Designing a nanobody against a bacterial winged helix-turn-helix regulator

The chemical problem at this site is its mixed character. The target, a bacterial winged helix-turn-helix transcriptional regulator, presents an acidic helix end and strand beside a loop that combines hydrophobic and basic side chains. A binder must accommodate both charges and find partners for any backbone polar groups it buries.

Target sequence: MSEWTFLTNHARVLMQLANQSQITARDLSSLIGITERSVRSIIADLEAEGYIEKLKEGRRVNYKIHTKLPFRHPTQKDHSIEKLLKALGCKPAK

Starting nanobody: DVQLQASGGGSVQAGGSLRLSCVASQNLDRFRTLGWYRQVPGSQRERVALIVYDHLIYAGSVEGRFTISRDNAKNSIYLQMNNLKPEDSAVYYCRARDNIDYWGQGTQVTVSS

Folding the sequences together gives this model.
């Protein structure tokens, strides 16, 4: 028996950052059910591709999402990640 | 198999302009992401500007002053830097990415007030 879900952990991290722009890696780890190391690796991937930007606000990190960027896979490259976020009820800060 | 050659750095007074160039040994269409980063000694390399397919992204500190562009015929990526400030002083690195990152050797920009 195989068990699968529709979304990758990269998508789950992106959605959580869109919903809580100041969420910690610790909280993400608990919510998604992966290690903090995996969360930090995913955040690094998202930054490297330009999907998120870390912004410092005092002692807290605030994440900006570049929602107009397209999906990475060629089959969806004509659609922005904003469509994913809106479809799942995420409301990223500007 | 991919080589990036950065150039165009130099010394300039605050308010001045510089244009950085980065020549790739491969056609730029190979890469999903092209960009410029900068680094001062003792700090991590920071993103300055990206091209992701046909979308442009700028760091807030340079938006309105810097323009990233590409010329596929010359396999070149450019960074036009206007209204330079002393805090823009850094080594600037170009980047090209498909599934792994390729980096240029860096070019020094020094802005004096």
């Amino acid at each position: 028996m195989s068990e699968w879900t529709f979304l990758t952990n990269h998508a789950r991290v992106l959605m959580q950052l869109a919903n809580q722009s100041q969420i910690t890696a610790r909280d993400l780890s608990s919510l998604i059910g992966i290690t903090e190391r995996s969360v930090r690796s995913i955040i690094a991937d998202l930054e490297a591709e330009g999907y998120i930007e870390k912004l410092k606000e005092g002692r807290r990190v605030n994440y900006k999402i570049h929602t107009k960027l397209p999906f990475r896979h060629p089959t969806q490259k004509d659609h922005s990640i904003e469509k994913l976020l809106k479809a799942l009820g995420c409301k990223p800060a500007k | 198999d991919v080589q990036l050659q950065a150039s165009g750095g130099g010394s300039v007074q605050a308010g001045g302009s510089l244009r950085l160039s980065c020549v790739a040994s491969q056609n730029l269409d190979r890469f999903r992401t092209l960009g410029w980063y900068r680094q001062v000694p003792g700090s991590q390399r920071e993103r300055v500007a990206l091209i992701v397919y046909d979308h442009l992204i700028y760091a807030g500190s340079v938006e309105g002053r810097f323009t990233i562009s590409r010329d596929n015929a010359k396999n070149s990526i450019y960074l036009q830097m206007n209204n330079l400030k002393p805090e823009d002083s850094a080594v600037y690195y170009c980047r090209a990415r498909d599934n792994i990152d390729y980096w240029g050797q860096g070019t020094q920009v020094t802005v004096s007030s």

Every structure and binding change described here is a computed prediction rather than an observation. Residues are numbered sequentially along each chain, not by an antibody scheme.

At the start, the nanobody's CDR2 lies along the target loop from H66 to R72. Its framework R47 pairs with target E53, and its CDR3 reaches target A48 and E49 at the helix end. Each mutant is compared with the parent sequence, meaning the best design so far.

(1) I57S+R95L. Binder I57, in CDR2, rests against target H66 and L69, while R95, in CDR3, hydrogen bonds to the backbone of target A48. The double mutant's predicted binding is weaker than the parent's. It has no reliably modelled position on the target. Serine offers less nonpolar surface and leucine cannot make the hydrogen bond, so either could be responsible.

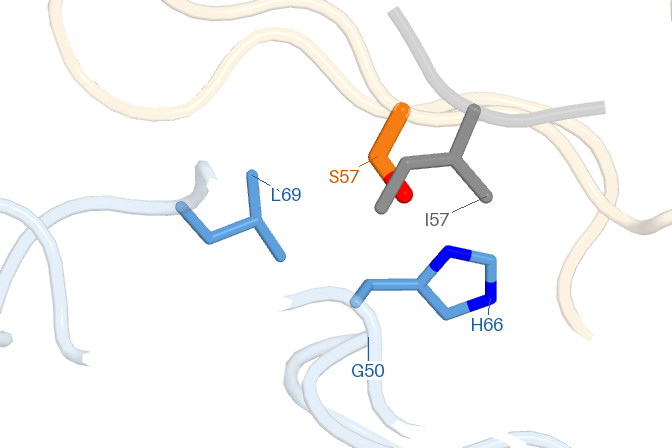
I57S near target G50, H66 and L69, with the old side chain gray, the new one orange and target residues blue. In every panel, a dashed line is a polar contact in that particular model; only those that persist from model to model count as bonds in the text.

(2) R95I. Here only the arginine bonded to the target A48 backbone changes. The prediction is a loss of binding, again without a trustworthy pose. A plausible reason is that a short, branched hydrocarbon has neither the reach nor the charge to engage this acidic helix end.

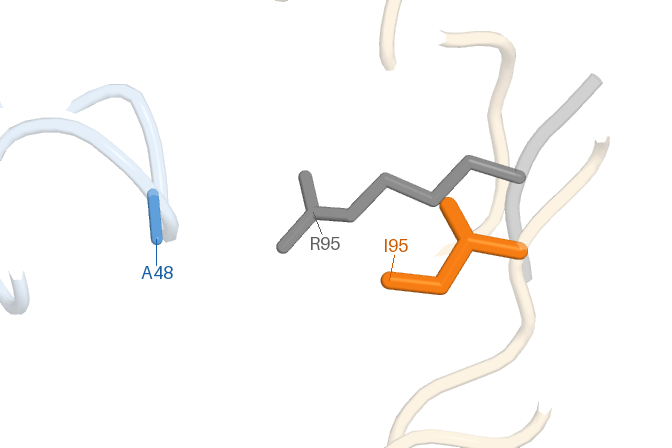
R95I near target A48.

(3) T33V+V52T. Binder T33, in CDR1, grazes target A48 and E49, and V52, in CDR2, leans on target L69. The computed effect on binding is roughly neutral. V33 now packs against target E49, while T52 keeps the L69 contact and hydrogen bonds to the E49 backbone. Binder H55, however, loses touch with target P70. The gains and the loss may offset each other, and the parent stays.

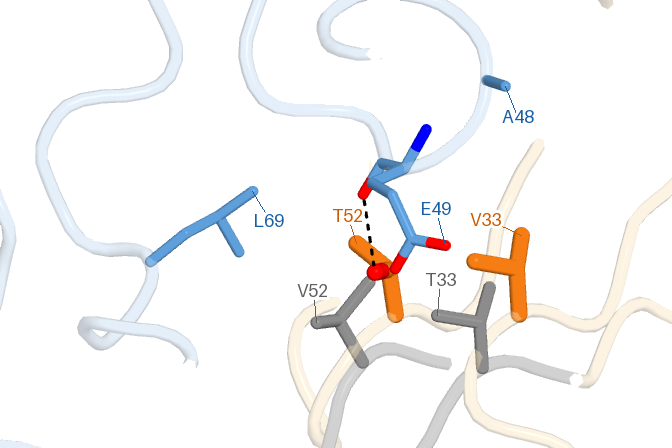
V52T and T33V near target A48, E49 and L69.

(4) I57N. The parent's isoleucine makes packing contacts with target H66 and L69. In the model, this mutation appears to boost binding. Asparagine gives up H66 but keeps L69, and it both touches target G50 and hydrogen bonds to its backbone. A compact amide probably suits this spot because it can satisfy an exposed backbone group.

The surroundings adjust too. Binder Y37 gains a hydrogen bond to the target A48 backbone, and binder R32 leaves target R72 for P74. Binder R47 and H55 lose backbone bonds to target I52 and K68, respectively. I57N is carried forward.

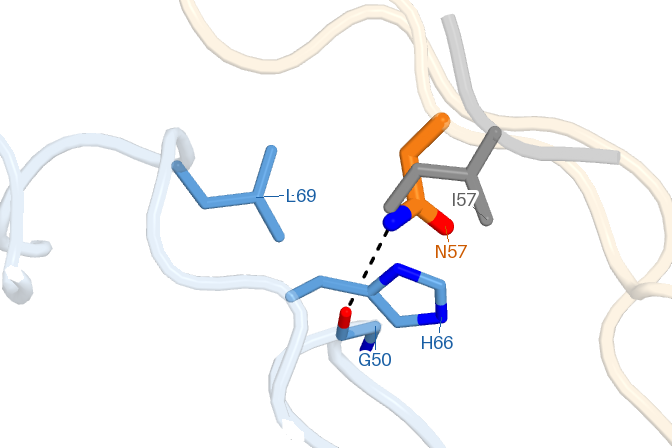
I57N near target G50, H66 and L69.

(5) N57H. Binder N57 bonds to the target G50 backbone and sits against G50 and L69. The mutant is expected to bind far less tightly than the parent, and no dependable pose emerges. Histidine can also hydrogen bond, but its larger, rigid ring may not fit the geometry that the amide uses.

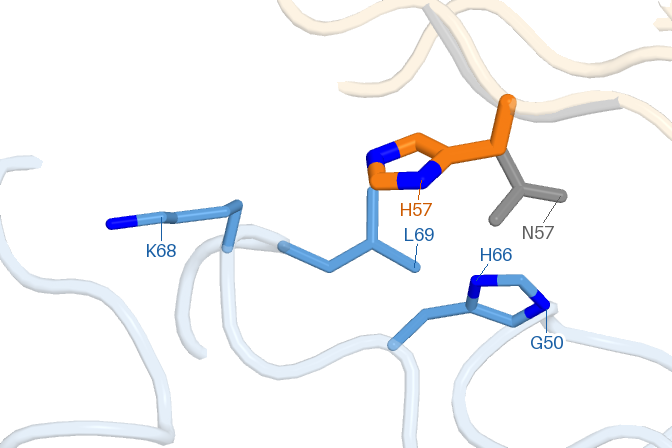
N57H laid onto the earlier design's pose, near target G50, H66, K68 and L69.

(6) Y53Q. Binder Y53, in CDR2, lies against target P70 and K77 and hydrogen bonds to the R72 backbone. Predicted binding for this mutant is about on par with the parent's. Glutamine retains only the P70 contact, so the contacts do not explain why it costs so little. The parent keeps its tyrosine.

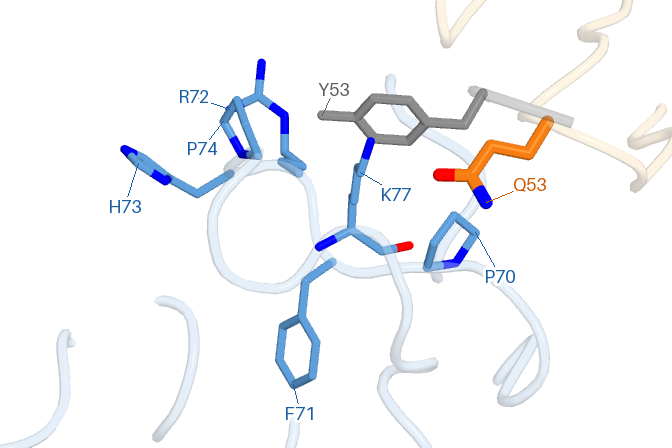
Y53Q beside the target loop from P70 to P74, and K77.

(7) R97Q. Binder R97, in CDR3, began with a salt bridge to target E49, but in the current parent it simply sits near the like-charged target R72. The prediction is a gain in binding. Glutamine only brushes E49 and R72, while binder R32 shifts from target P74 to R72, packing against it and bonding to its backbone despite their shared charge. Removing one positive charge probably eases repulsion in this region. R97Q joins the parent sequence.

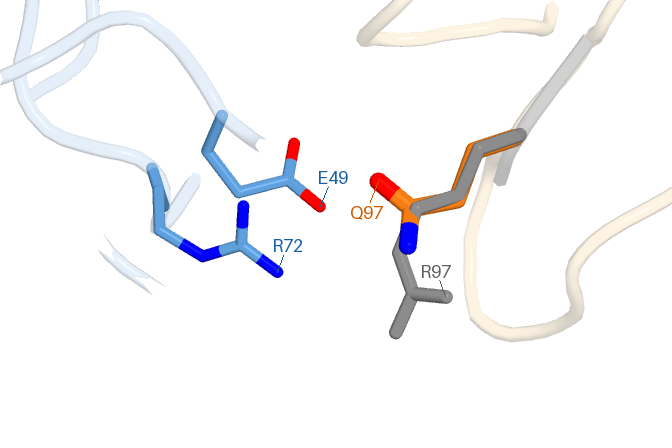
R97Q near target E49 and R72.

(8) R32W+A59H. Binder R32, in CDR1, has that mixed relationship with target R72, and A59, in CDR2, scarcely reaches target E53. The computed effect is an improvement in binding. W32 lies against target H73 and P74, and H59 packs against E53. Tryptophan removes a repulsion and offers a flat face to two rings, while histidine spans a gap that alanine leaves. Either or both may explain the gain, and both are kept.

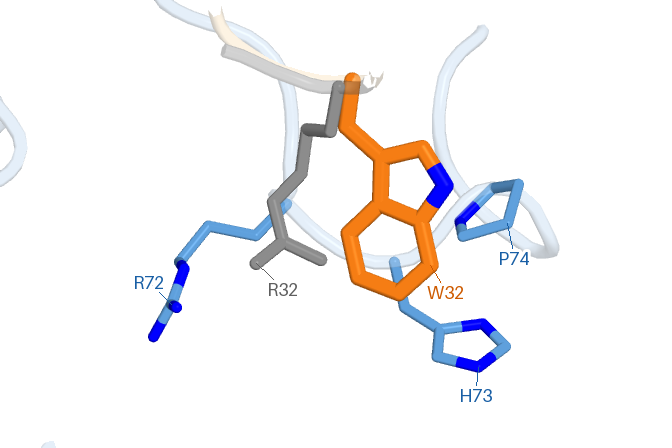
R32W near target R72, H73 and P74.

(9) Y53D+Y58H. Binder Y53 now contacts target P70, R72 and K77 and still bonds to the R72 backbone. Y58, also in CDR2, only skims target E53. In the model, the pair appears to compromise binding severely, and the complex cannot be placed with confidence. Aspartate puts a charge where a ring was packed, which may be costly, but this mutant cannot separate that effect from Y58H.

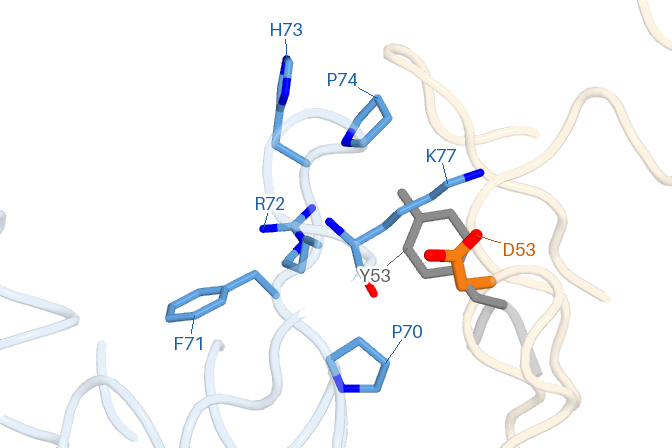
Y53D laid onto the earlier design's pose, beside target P70 to P74 and K77.

(10) N57I. This reversion replaces the asparagine that touches target G50 and L69 and bonds to the G50 backbone. The mutant is expected to bind less tightly than the parent. Isoleucine returns to target H66 and L69, and the G50 bond disappears. Asparagine is now preferred in two backgrounds, which supports the inference that a well-placed hydrogen bond is worth more here than extra nonpolar packing.

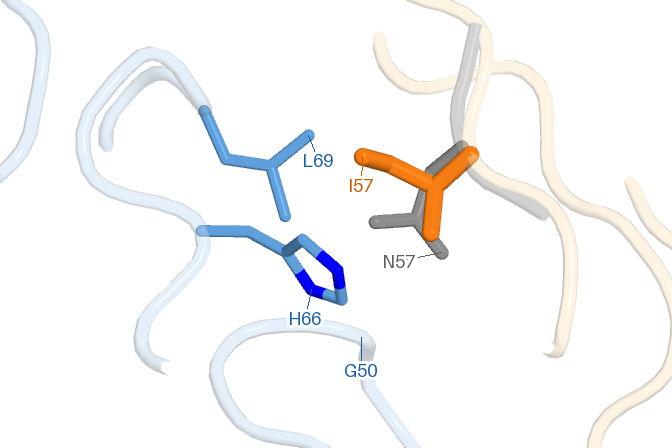
N57I near target G50, H66 and L69.

(11) I100Y. Binder I100, in CDR3, has no persistent contact with the target. Predicted binding is essentially level with the parent's. Tyrosine finds no lasting partner either, probably because this position lies outside the interface. The parent is unchanged.

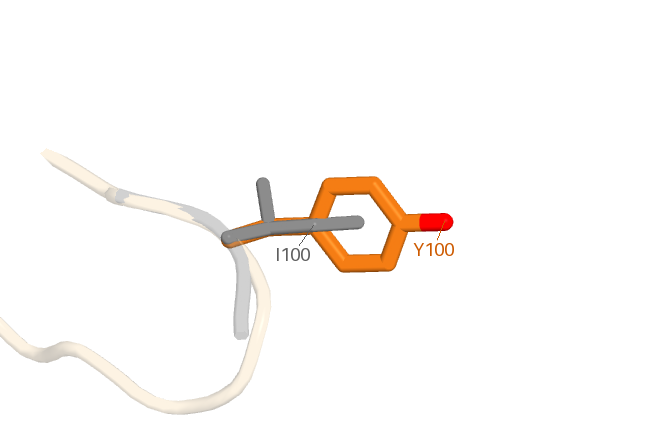
I100Y, with no target residue close enough to be drawn.

(12) Y53E. This single mutation replaces the ring that lies among target P70, R72 and K77 and bonds to the R72 backbone. The prediction is a large loss of binding, with no credible pose. One might expect an acid to suit the nearby arginine and lysine. Yet the similarly shaped, neutral glutamine was tolerated in an earlier parent, which suggests that the charge is the problem. A carboxylate may pay heavily for shedding water beside a proline and backbone carbonyls.

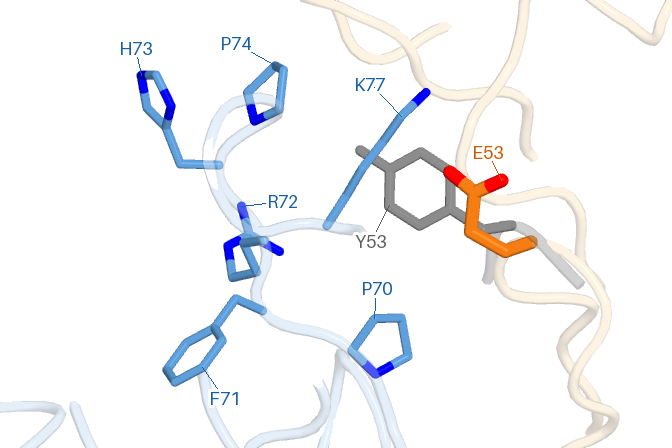
Y53E beside target P70 to P74 and K77.

(13) R95H. In this parent, binder R95 forms a salt bridge with target E49, although it also lies near the positive target R72. The computed effect is a steep reduction in binding, and the mutant's placement is uncertain. Histidine is shorter and mostly uncharged at neutral pH, so it probably cannot replace the ion pair.

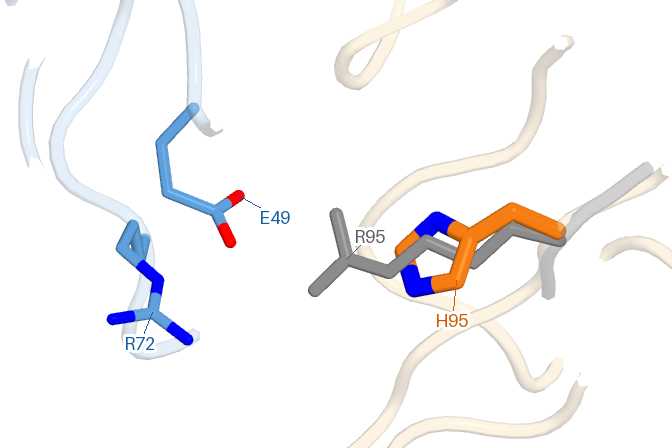
R95H laid onto the earlier design's pose, near target E49 and R72.

(14) L50V. Binder L50, in CDR2, rests on target E49. In the model, the mutation appears to weaken binding greatly. Valine barely reaches target A48 and E49, binder V52 loses target L69, and binder N57 loses its bond to the target G50 backbone. New hydrogen bonds form from binder T33, N57 and Q97 to target E49, H66 and R72, respectively, but do not compensate. Leucine's extra length probably seats CDR2 so that its neighbours can make their contacts.

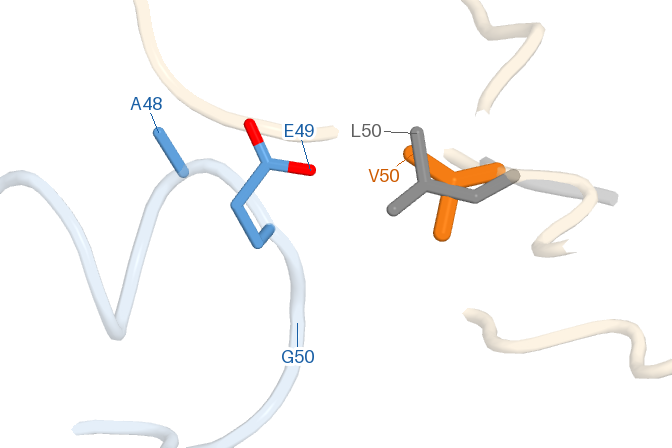
L50V near target A48, E49 and G50.

(15) Y53W. The parent's tyrosine touches target P70, R72 and K77, with a hydrogen bond to the R72 backbone. The mutant is expected to bind more tightly than the parent. Tryptophan preserves all these contacts, extends to target P74 and adds a hydrogen bond to the target F71 backbone. Its broad, uncharged ring system, which carries an NH donor, probably covers the loop more fully without the cost of burying a charge. Y53W is carried forward.

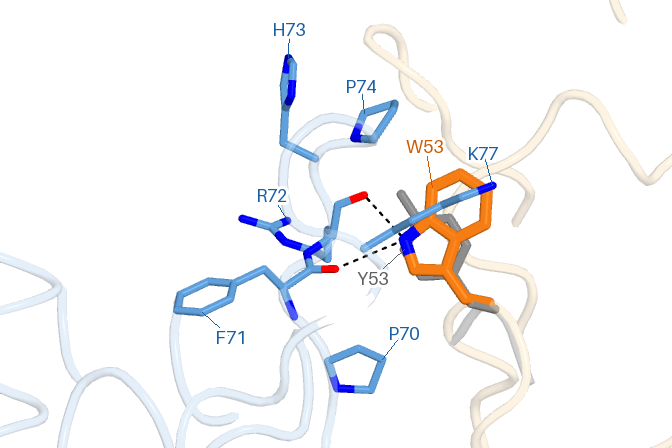
Y53W beside target P70 to P74 and K77.

(16) R95H. The same substitution is now made alongside W53, with binder R95 still paired to target E49 and close to R72. Predicted binding is far weaker than the parent's. Histidine makes no stable target contact, and binder H59 loses target E53, although binder Q97 gains a hydrogen bond to target R72. The salt bridge seems to matter more than the repulsion that accompanies it.

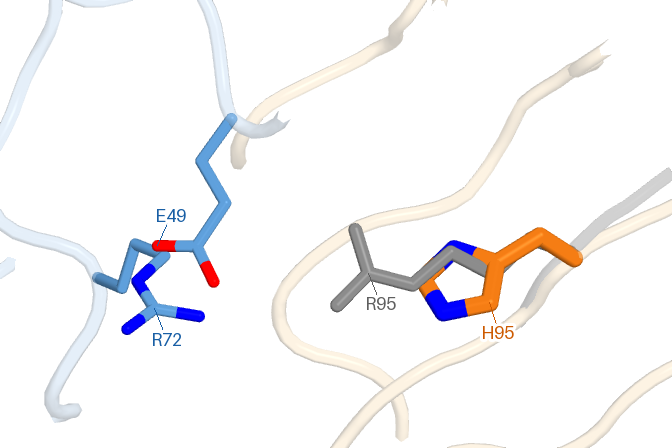
R95H near target E49 and R72.

(17) R95Y. Tyrosine replaces the arginine that bridges to target E49 near R72. The prediction is a major loss of binding, and no well-defined pose results. Tyrosine has length and a hydrogen-bond donor but no positive charge. Together with the other substitutions here, this suggests that the position needs arginine's combination of charge and flexible reach.

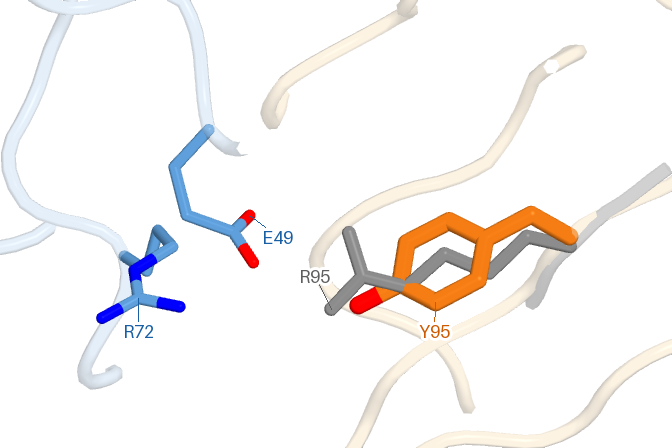
R95Y laid onto the earlier design's pose, near target E49 and R72.

The best design overall is mutant 15, which carries R32W+Y53W+N57 in place of the starting R32, Y53 and I57, together with A59H+R97Q. Its interface is modelled with confidence, and it is predicted to bind far better than the starting nanobody.

Final sequence: DVQLQASGGGSVQAGGSLRLSCVASQNLDRFWTLGWYRQVPGSQRERVALIVWDHLNYHGSVEGRFTISRDNAKNSIYLQMNNLKPEDSAVYYCRAQDNIDYWGQGTQVTVSS

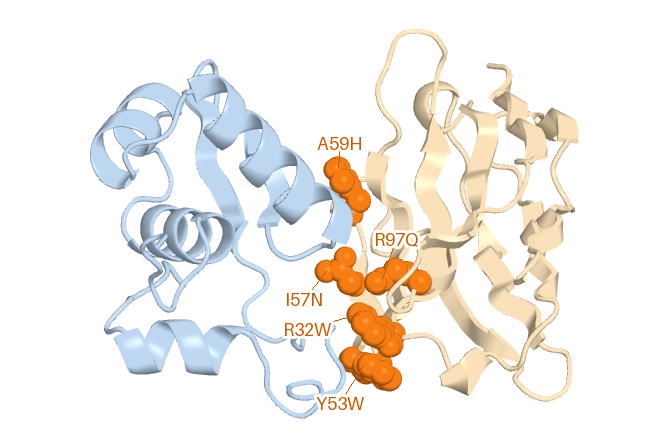
The final complex, with the target pale blue, the binder pale orange and side chains that differ from the start shown as orange spheres.

What does this target want? At its acidic helix end, the predictions favor arginine at binder position 95 to pair with target E49, and leucine at 50 to pack against the same residue. They favor asparagine at 57, bonded to the target G50 backbone. Binder Y37, R47 and G60 add contacts to target A48, E47 and E53, while V52 and H55 cover target L69 and P70, though none of these was tested alone.

Along the target's proline-containing basic loop, the predictions favor tryptophan at binder position 53 and neutral glutamine over arginine at 97. Tryptophan at 32 and histidine at 59 are favored as a pair. They argue against an acid at 53, shortening leucine 50 to valine, isoleucine or histidine at 57, and giving up arginine 95.